A tryptophan sits in a loop two residues from the end of our target, an importin N-terminal domain-containing protein from Gammaproteobacteria. It belongs to a surface of strands and loops that mixes hydrophobic side chains with lysines and arginines.

The target sequence, which may be one domain of the protein, is: MSTLSTKKLLNSKWTKLNPENKEKHFLVVRIDRDEEEQIVDCVIEAVLSRRQSHIKWRDLADSTQWQSGWSR

The starting minibinder, with 81 residues and two helices, is: NSEGSGEELELSEKILNPMLEILSKFINVMDAFEEKIAKLKKSGNEESAQAYYEIYQRVAKLENEHLKLIEKAIMLRRALQ

The two are predicted to dock like this:
Amino acid sequence: MSTLSTKKLLNSKWTKLNPENKEKHFLVVRIDRDEEEQIVDCVIEAVLSRRQSHIKWRDLADSTQWQSGWSR
Amino acid sequence: NSEGSGEELELSEKILNPMLEILSKFINVMDAFEEKIAKLKKSGNEESAQAYYEIYQRVAKLENEHLKLIEKAIMLRRALQ
């Protein structure tokens, strides 16, 4: 069972466990879906820098890189 | 012209951006605490490491509260868009 739900992915909070350039806290700011409701794009925003980047949404399920929520 | 666009800009520049600058300082201070505590533990100075850790824990709670307020400010900005 995945702990990551696509229904609540938009606006979800994430902490990168090995941050670069102090970009530790992230927010999912956009999700694009195709006609079959499959996620085809996921945009995250680093809270500190407001830099946006495109990721594969399943990358967030990698617990060696990401933790759900904003934490230390 | 939307009335919200001017309000959104003011929120971003006068409130949210300064809150993010404060977050940057929290991140720096927390990283410095963690580095110092690790050094003290490695050198066997457990009493000093514990003293730093107690302050670190309190600063971490303040950082978490600030992050919660940043989230609220971000959501407010989005509601104005």

All structures and outcomes here come from a prediction model rather than measurement, so real binding may differ. Each variant is built on the best design so far, the baseline, and compared with it. Mutated residues always belong to the binder, and the partners they touch belong to the target.

Glu34, on helix 1, forms a salt bridge with the target's Arg72. What does Glu34 to Asp do to affinity? The prediction leaves it about the same, and the baseline stays. Asp34 keeps the bridge, suggesting that either length of acid can reach.

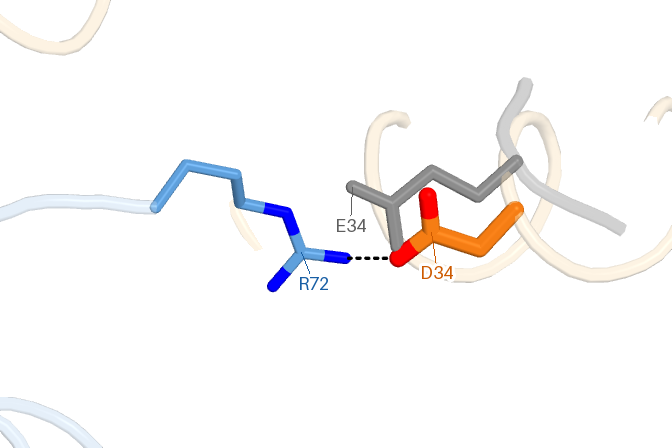
Glu34 to Asp beside Arg72, with the old side chain gray, the new one orange and the target's residues blue. Here and below, any dashes link polar atoms that lie close in one sampled model; the text goes by what most predictions agree on, which may be fewer bonds.

Leu20, also on helix 1, rests against the target's Val47 and Arg50. Does Leu20 to Tyr favour binding or disfavour it? It is predicted to disfavour it strongly, with no reliable placement of the binder. The larger, polar-tipped ring may not fit where leucine does.

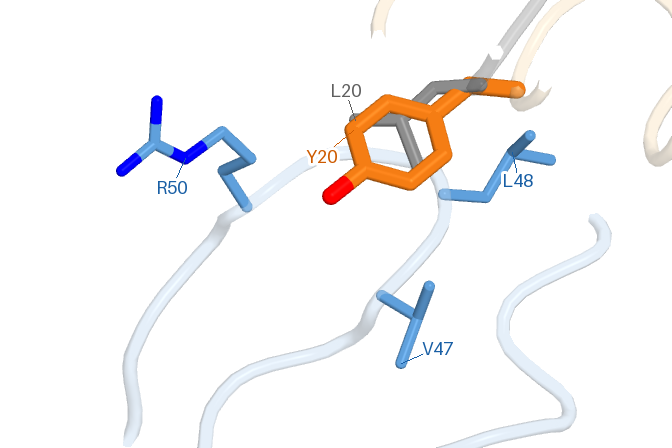
Leu20 to Tyr, with the target's Val47, Leu48 and Arg50.

Further along, Ile27 leans on the target's Lys22. How does binding fare with Ile27 to Asp? It is impaired in the model. Asp27 gains a salt bridge to Arg72, but the binder's Leu23 loses its packing against Leu48. Nonpolar contact seems worth more here than another charge pair.

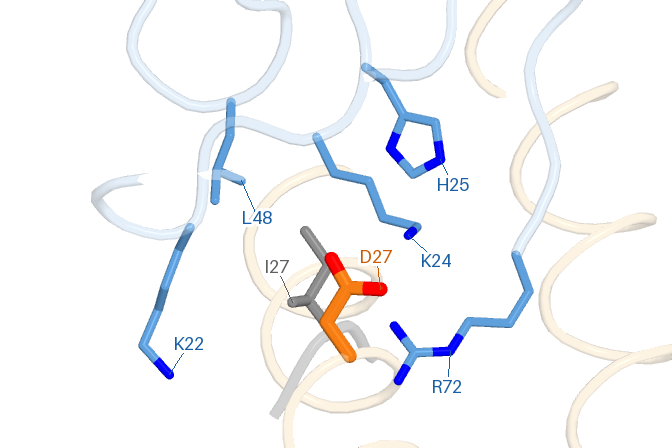
Ile27 to Asp, with the target's Lys22, His25, Leu48 and Arg72.

On helix 2, Glu71 lies against the target's Trp70 and Lys13, pairing with the lysine's charge. Does Glu71 to Tyr make a stronger binder or a weaker one? A stronger one, by prediction, and it becomes the baseline. Tyr71 keeps both neighbours, adds the target's Leu27 and hydrogen bonds to the backbone of Asn11, which plausibly outweighs the lost bridge.

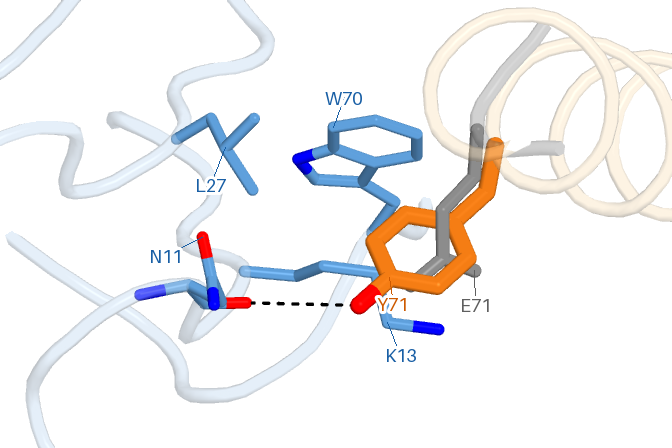
Glu71 to Tyr, with the target's Asn11, Lys13, Leu27 and Trp70.

The next variant combines Glu13 to Asp, Asn28 to Asp, Glu63 to Lys and Tyr71 to Leu. Glu13 has no steady partner, Asn28 hydrogen bonds to Lys22, Glu63 grazes Arg72, and Tyr71 holds the contacts just described. What happens to affinity? Predicted affinity rises, and all four mutations carry forward.

Asp28 now forms a salt bridge with Lys22, while Lys63 hydrogen bonds to His25 and the backbone of Trp70 and Arg72. Leu71 only brushes the target, and the binder's Asp31 and Glu34 lose their bridges to Arg72. The new polar contacts may compensate, though no single mutation can take the credit.

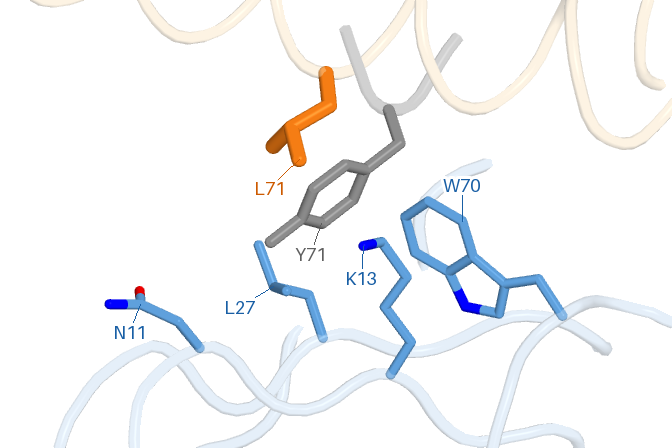
Tyr71 to Leu, with the target's Asn11, Lys13, Leu27 and Trp70.

Leu23 now nestles against Val47 and Leu48, Ala60 skims Ser71, Lys63 holds His25 and the target's tail, and Leu71 brushes Lys13 and Leu27. Do Leu23 to Phe, Ala60 to Arg, Lys63 to Leu and Leu71 to Met together favour binding? The model heavily disfavours them and finds no convincing complex. Crowding at position 23 or loss of the lysine's hydrogen bonds could be responsible.

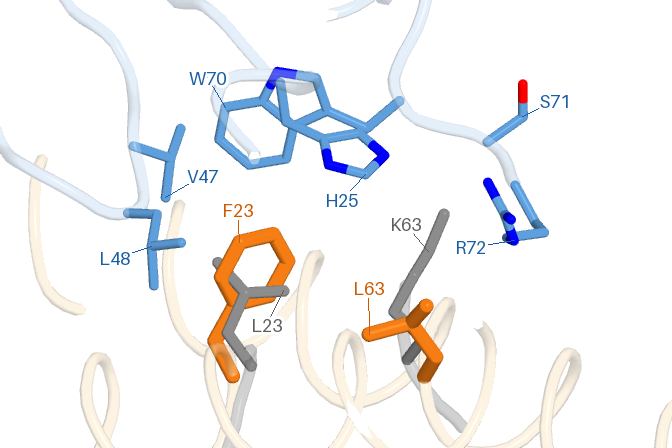
Leu23 to Phe and Lys63 to Leu, with the target's His25, Val47, Leu48 and Trp70.

Ile27 touches Lys22 and His25, Met30 grazes Arg72, Ile74 lies against Arg50, and Arg78 pairs with Glu45 near the like charge of Arg50. What comes of Ile27 to His, Met30 to Asp, Ile74 to Trp and Arg78 to His? Predicted binding is severely impaired, and the binder's position is uncertain. Replacing both isoleucines with rings may spoil the fit.

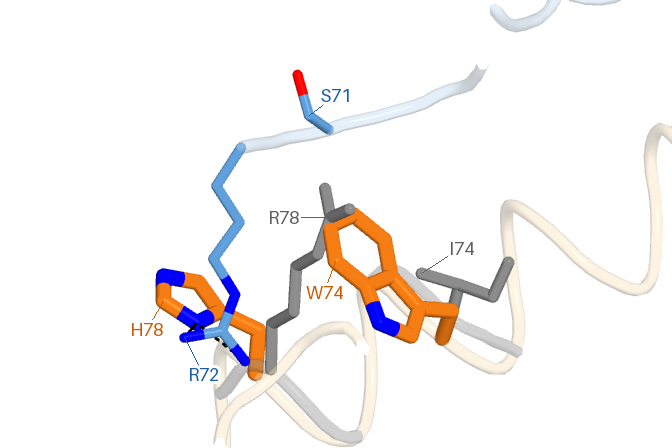
Ile74 to Trp and Arg78 to His near the target's Ser71 and Arg72, with the old binder overlaid on the new pose.

Now take Leu23 to Lys, Met30 to Val, Leu67 to Arg and Arg78 to Leu. The original leucines between them cover the target's His25, Val47, Leu48 and Trp70, while Met30 skims Arg72 and Arg78 bridges to Glu45. Is this binder stronger or weaker? Far weaker, the model suggests, with no dependable docking. A likely cause is putting positive charges into hydrophobic contacts on an already positive surface.

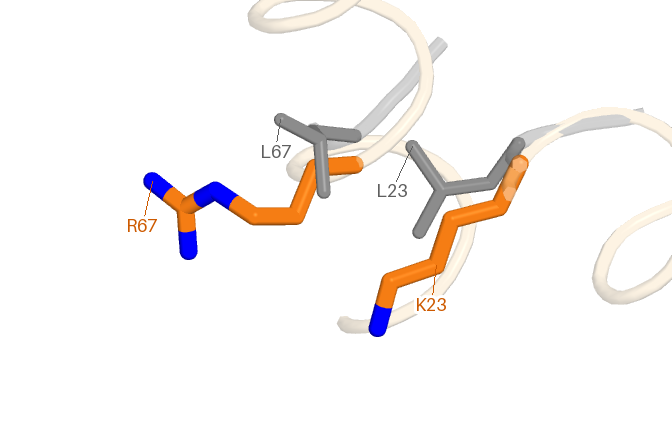
Leu67 to Arg and Leu23 to Lys, with the old binder overlaid on the new pose.

Ile27 and Asp28 both meet Lys22, Ile27 and Lys63 both meet His25, and Ile70 just reaches Val47. What do Ile27 to Val, Asp28 to Asn, Lys63 to Glu and Ile70 to Val do to affinity? They sharply reduce it in the prediction. Glu63 bridges to Arg72 and Val70 settles against Val47, but Val27 loses His25 and Asn28 keeps only a hydrogen bond to Lys22. The binder's Ser24 also lets go of Lys22 and Leu48, so a loosened helix 1 may be the problem.

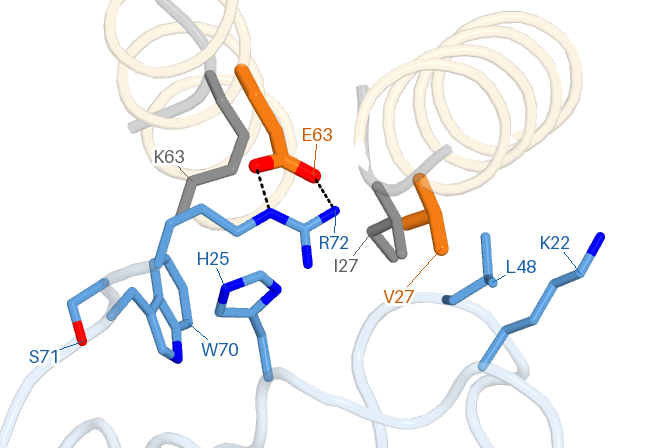
Lys63 to Glu and Ile27 to Val, with the target's Lys22, His25, Leu48 and Arg72.

Leu16 lightly touches Arg50, as Glu34 does Lys24 and Arg72, while Leu23 sits on Val47 and Leu48 and Lys63 holds His25 and the tail. Is binding favoured by Leu16 to His, Leu23 to Phe, Glu34 to His and Lys63 to Arg? It is computed to be strongly disfavoured, with no trustworthy arrangement. Both variants containing Phe23 fare badly, hinting at limited room, although both also replace Lys63.

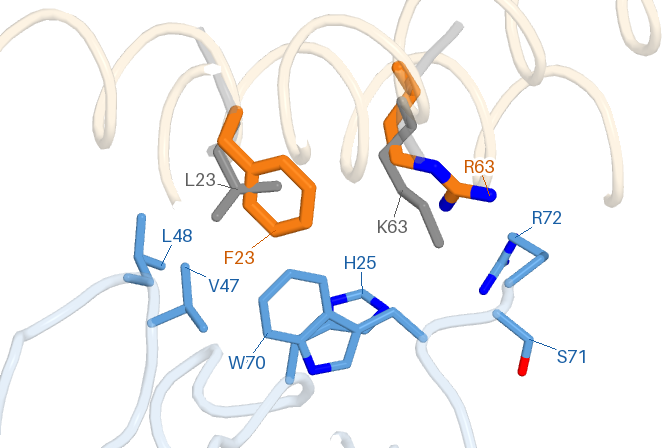
Lys63 to Arg and Leu23 to Phe, with the target's His25, Val47, Leu48 and Trp70.

Ser24 hydrogen bonds to Lys22 and touches Leu48, Asp31 grazes the target's Lys24, and Lys68 and Arg77 have no steady partners. How does binding respond to Ser24 to Asp, Asp31 to Asn, Lys68 to Glu and Arg77 to Tyr? Modelled binding is greatly impaired. The binder docks differently, with Asp24 pairing to Lys13 and Glu68 to Arg50. Perhaps the original arrangement depends on the small serine.

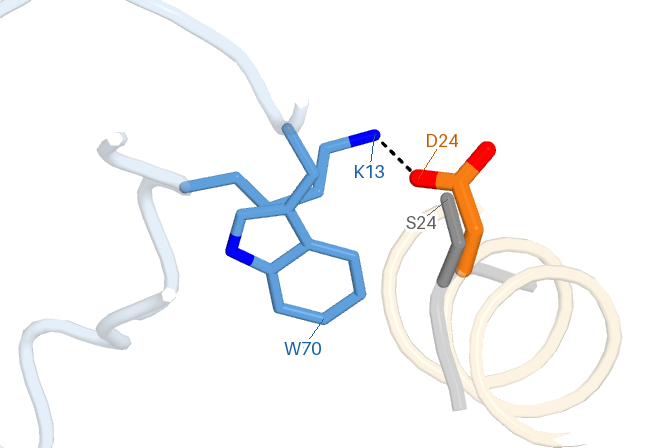
Ser24 to Asp near the target's Lys13 and Trp70, with the old binder overlaid on the new pose.

Next come Asn17 to Lys, Glu46 to Leu, Lys63 to Glu and Leu69 to Asn. Of the old residues, only Lys63 steadily engages the target, at His25 and the tail. Stronger or weaker? This is a stronger predicted binder, and the new baseline.

Glu63 and Glu34 both form salt bridges with Arg72, and the binder's Ala60 packs against it. Leu71 gains Trp70, while Leu20 loses Leu48 and Leu67 loses Val47. Surrounding the arginine with acids may help, but Glu63 also appears in an earlier, much poorer variant, and the other three mutations could contribute indirectly.

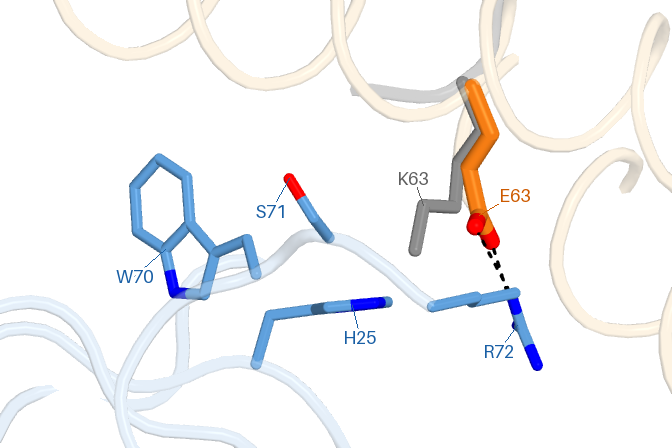
Lys63 to Glu, with the target's His25, Trp70, Ser71 and Arg72.

Lys68, on helix 2, makes glancing contact with Trp70. What does Lys68 to Ala do to affinity? Expected affinity hardly moves, so the lysine stays. Ala68 has no steady contact, and there was apparently little to lose.

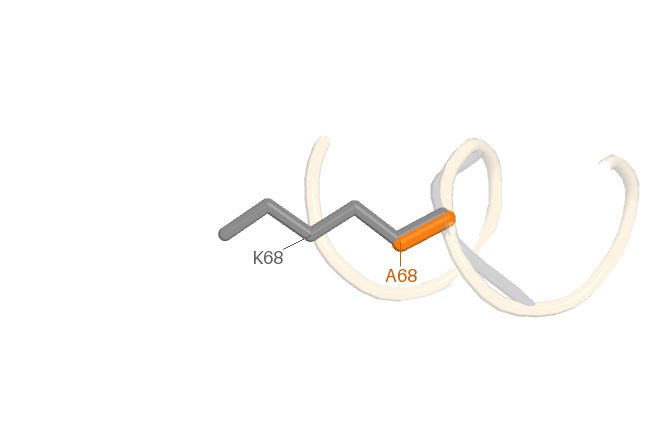
Lys68 to Ala on the binder.

Ile27 rests on Lys22 and His25, and Ile74 on Arg50, while Glu3 and Ser43 lack steady partners. Do Glu3 to Gly, Ile27 to Thr, Ser43 to Ala and Ile74 to Lys favour binding or disfavour it? They markedly disfavour it in the model. Lys74 gains a bridge to Glu45 and the binder's Asp31 one to Arg72, but Thr27 loses His25 and Leu20 slips off Val47. Again, added charge pairs seem a poor exchange for the isoleucines' packing.

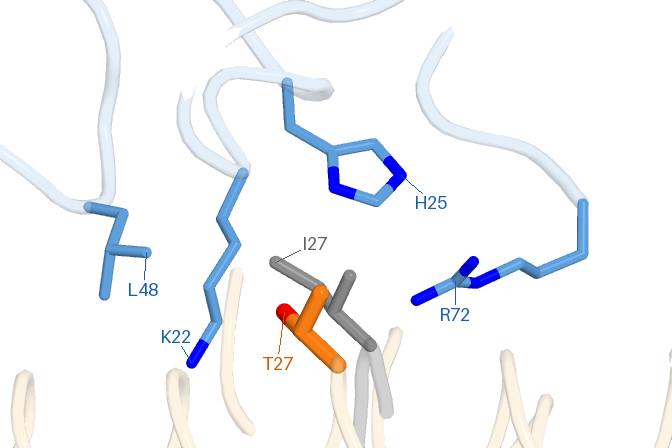
Ile27 to Thr, with the target's Lys22, His25, Leu48 and Arg72.

Ile22 to Val, Ala32 to Gly, Val59 to Ile and Leu76 to Tyr all alter residues without lasting target contact. What is the result? Predicted binding is essentially unchanged, and the baseline stands. The replacements also stay clear of the target, which probably explains it.

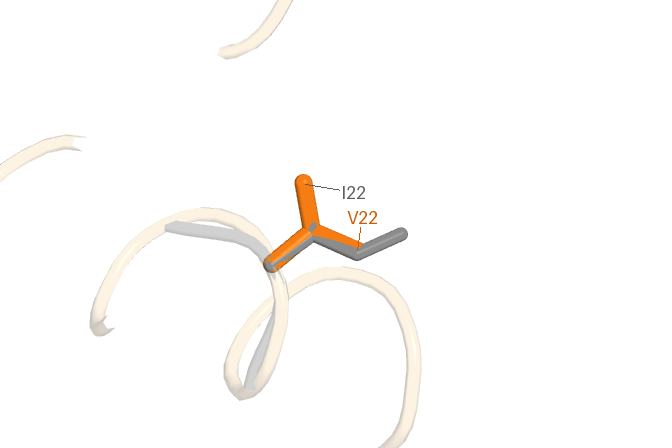
Ile22 to Val on the binder.

Asp28 pairs with Lys22 and Ile74 leans on Arg50, while Tyr56 skims Arg72 and Lys68 skims Trp70. Do Asp28 to Asn, Tyr56 to Phe, Lys68 to Leu and Ile74 to Glu give a stronger binder or a weaker one? A much weaker one is predicted, without a credible bound structure. Giving up both the charge at 28 and the hydrophobic side chain at 74 is a plausible cause.

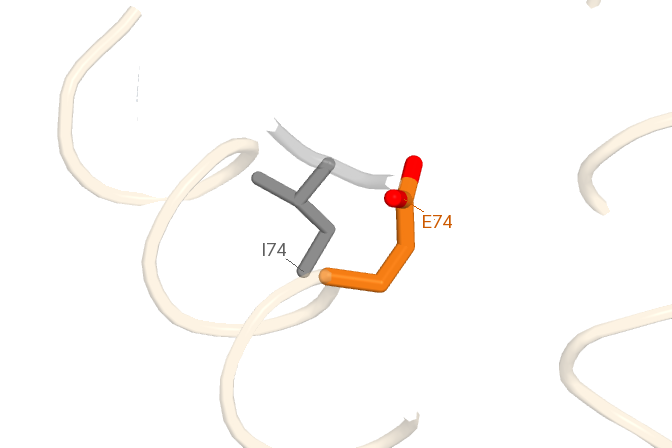
Ile74 to Glu, with the old binder overlaid on the new pose.

The best design therefore carries Glu13 to Asp, Asn17 to Lys, Asn28 to Asp, Glu46 to Leu, Leu69 to Asn and Glu71 to Leu. It is predicted to bind far better than the start, with a confidently modelled interface.

Its sequence is: NSEGSGEELELSDKILKPMLEILSKFIDVMDAFEEKIAKLKKSGNLESAQAYYEIYQRVAKLENEHLKNILKAIMLRRALQ

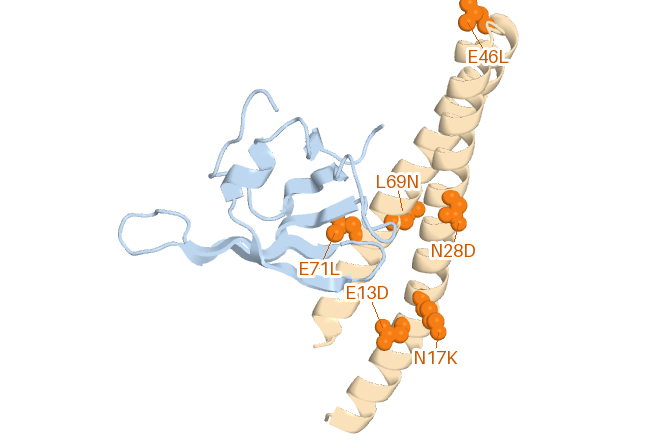
The final complex, with the target pale blue, the binder pale orange and side chains that differ from the start as orange spheres.

So what does this target want? The predictions favour an aliphatic centre on the binder: Leu20 and Leu23 against Val47, Leu48 and Arg50, Ile27 against Lys22 and His25, Leu67 against His25 and Trp70, and Ile74 against Arg50. At binder position 71, facing Leu27 and Trp70, tyrosine does better than glutamate, and leucine serves in the best design. Around that centre, they favour a small Ser24 and an acidic Asp28 for Lys22, and acids at 34 and 63 for Arg72, though lysine at 63 is also workable. The binder's Arg78 pairs with Glu45.

The predictions discourage aromatic bulk at binder positions 20 and 23, and charged or polar replacements in the hydrophobic centre, even when these add a salt bridge. Those warnings rest on single mutations at 20 and 27, and elsewhere are inferred from combinations.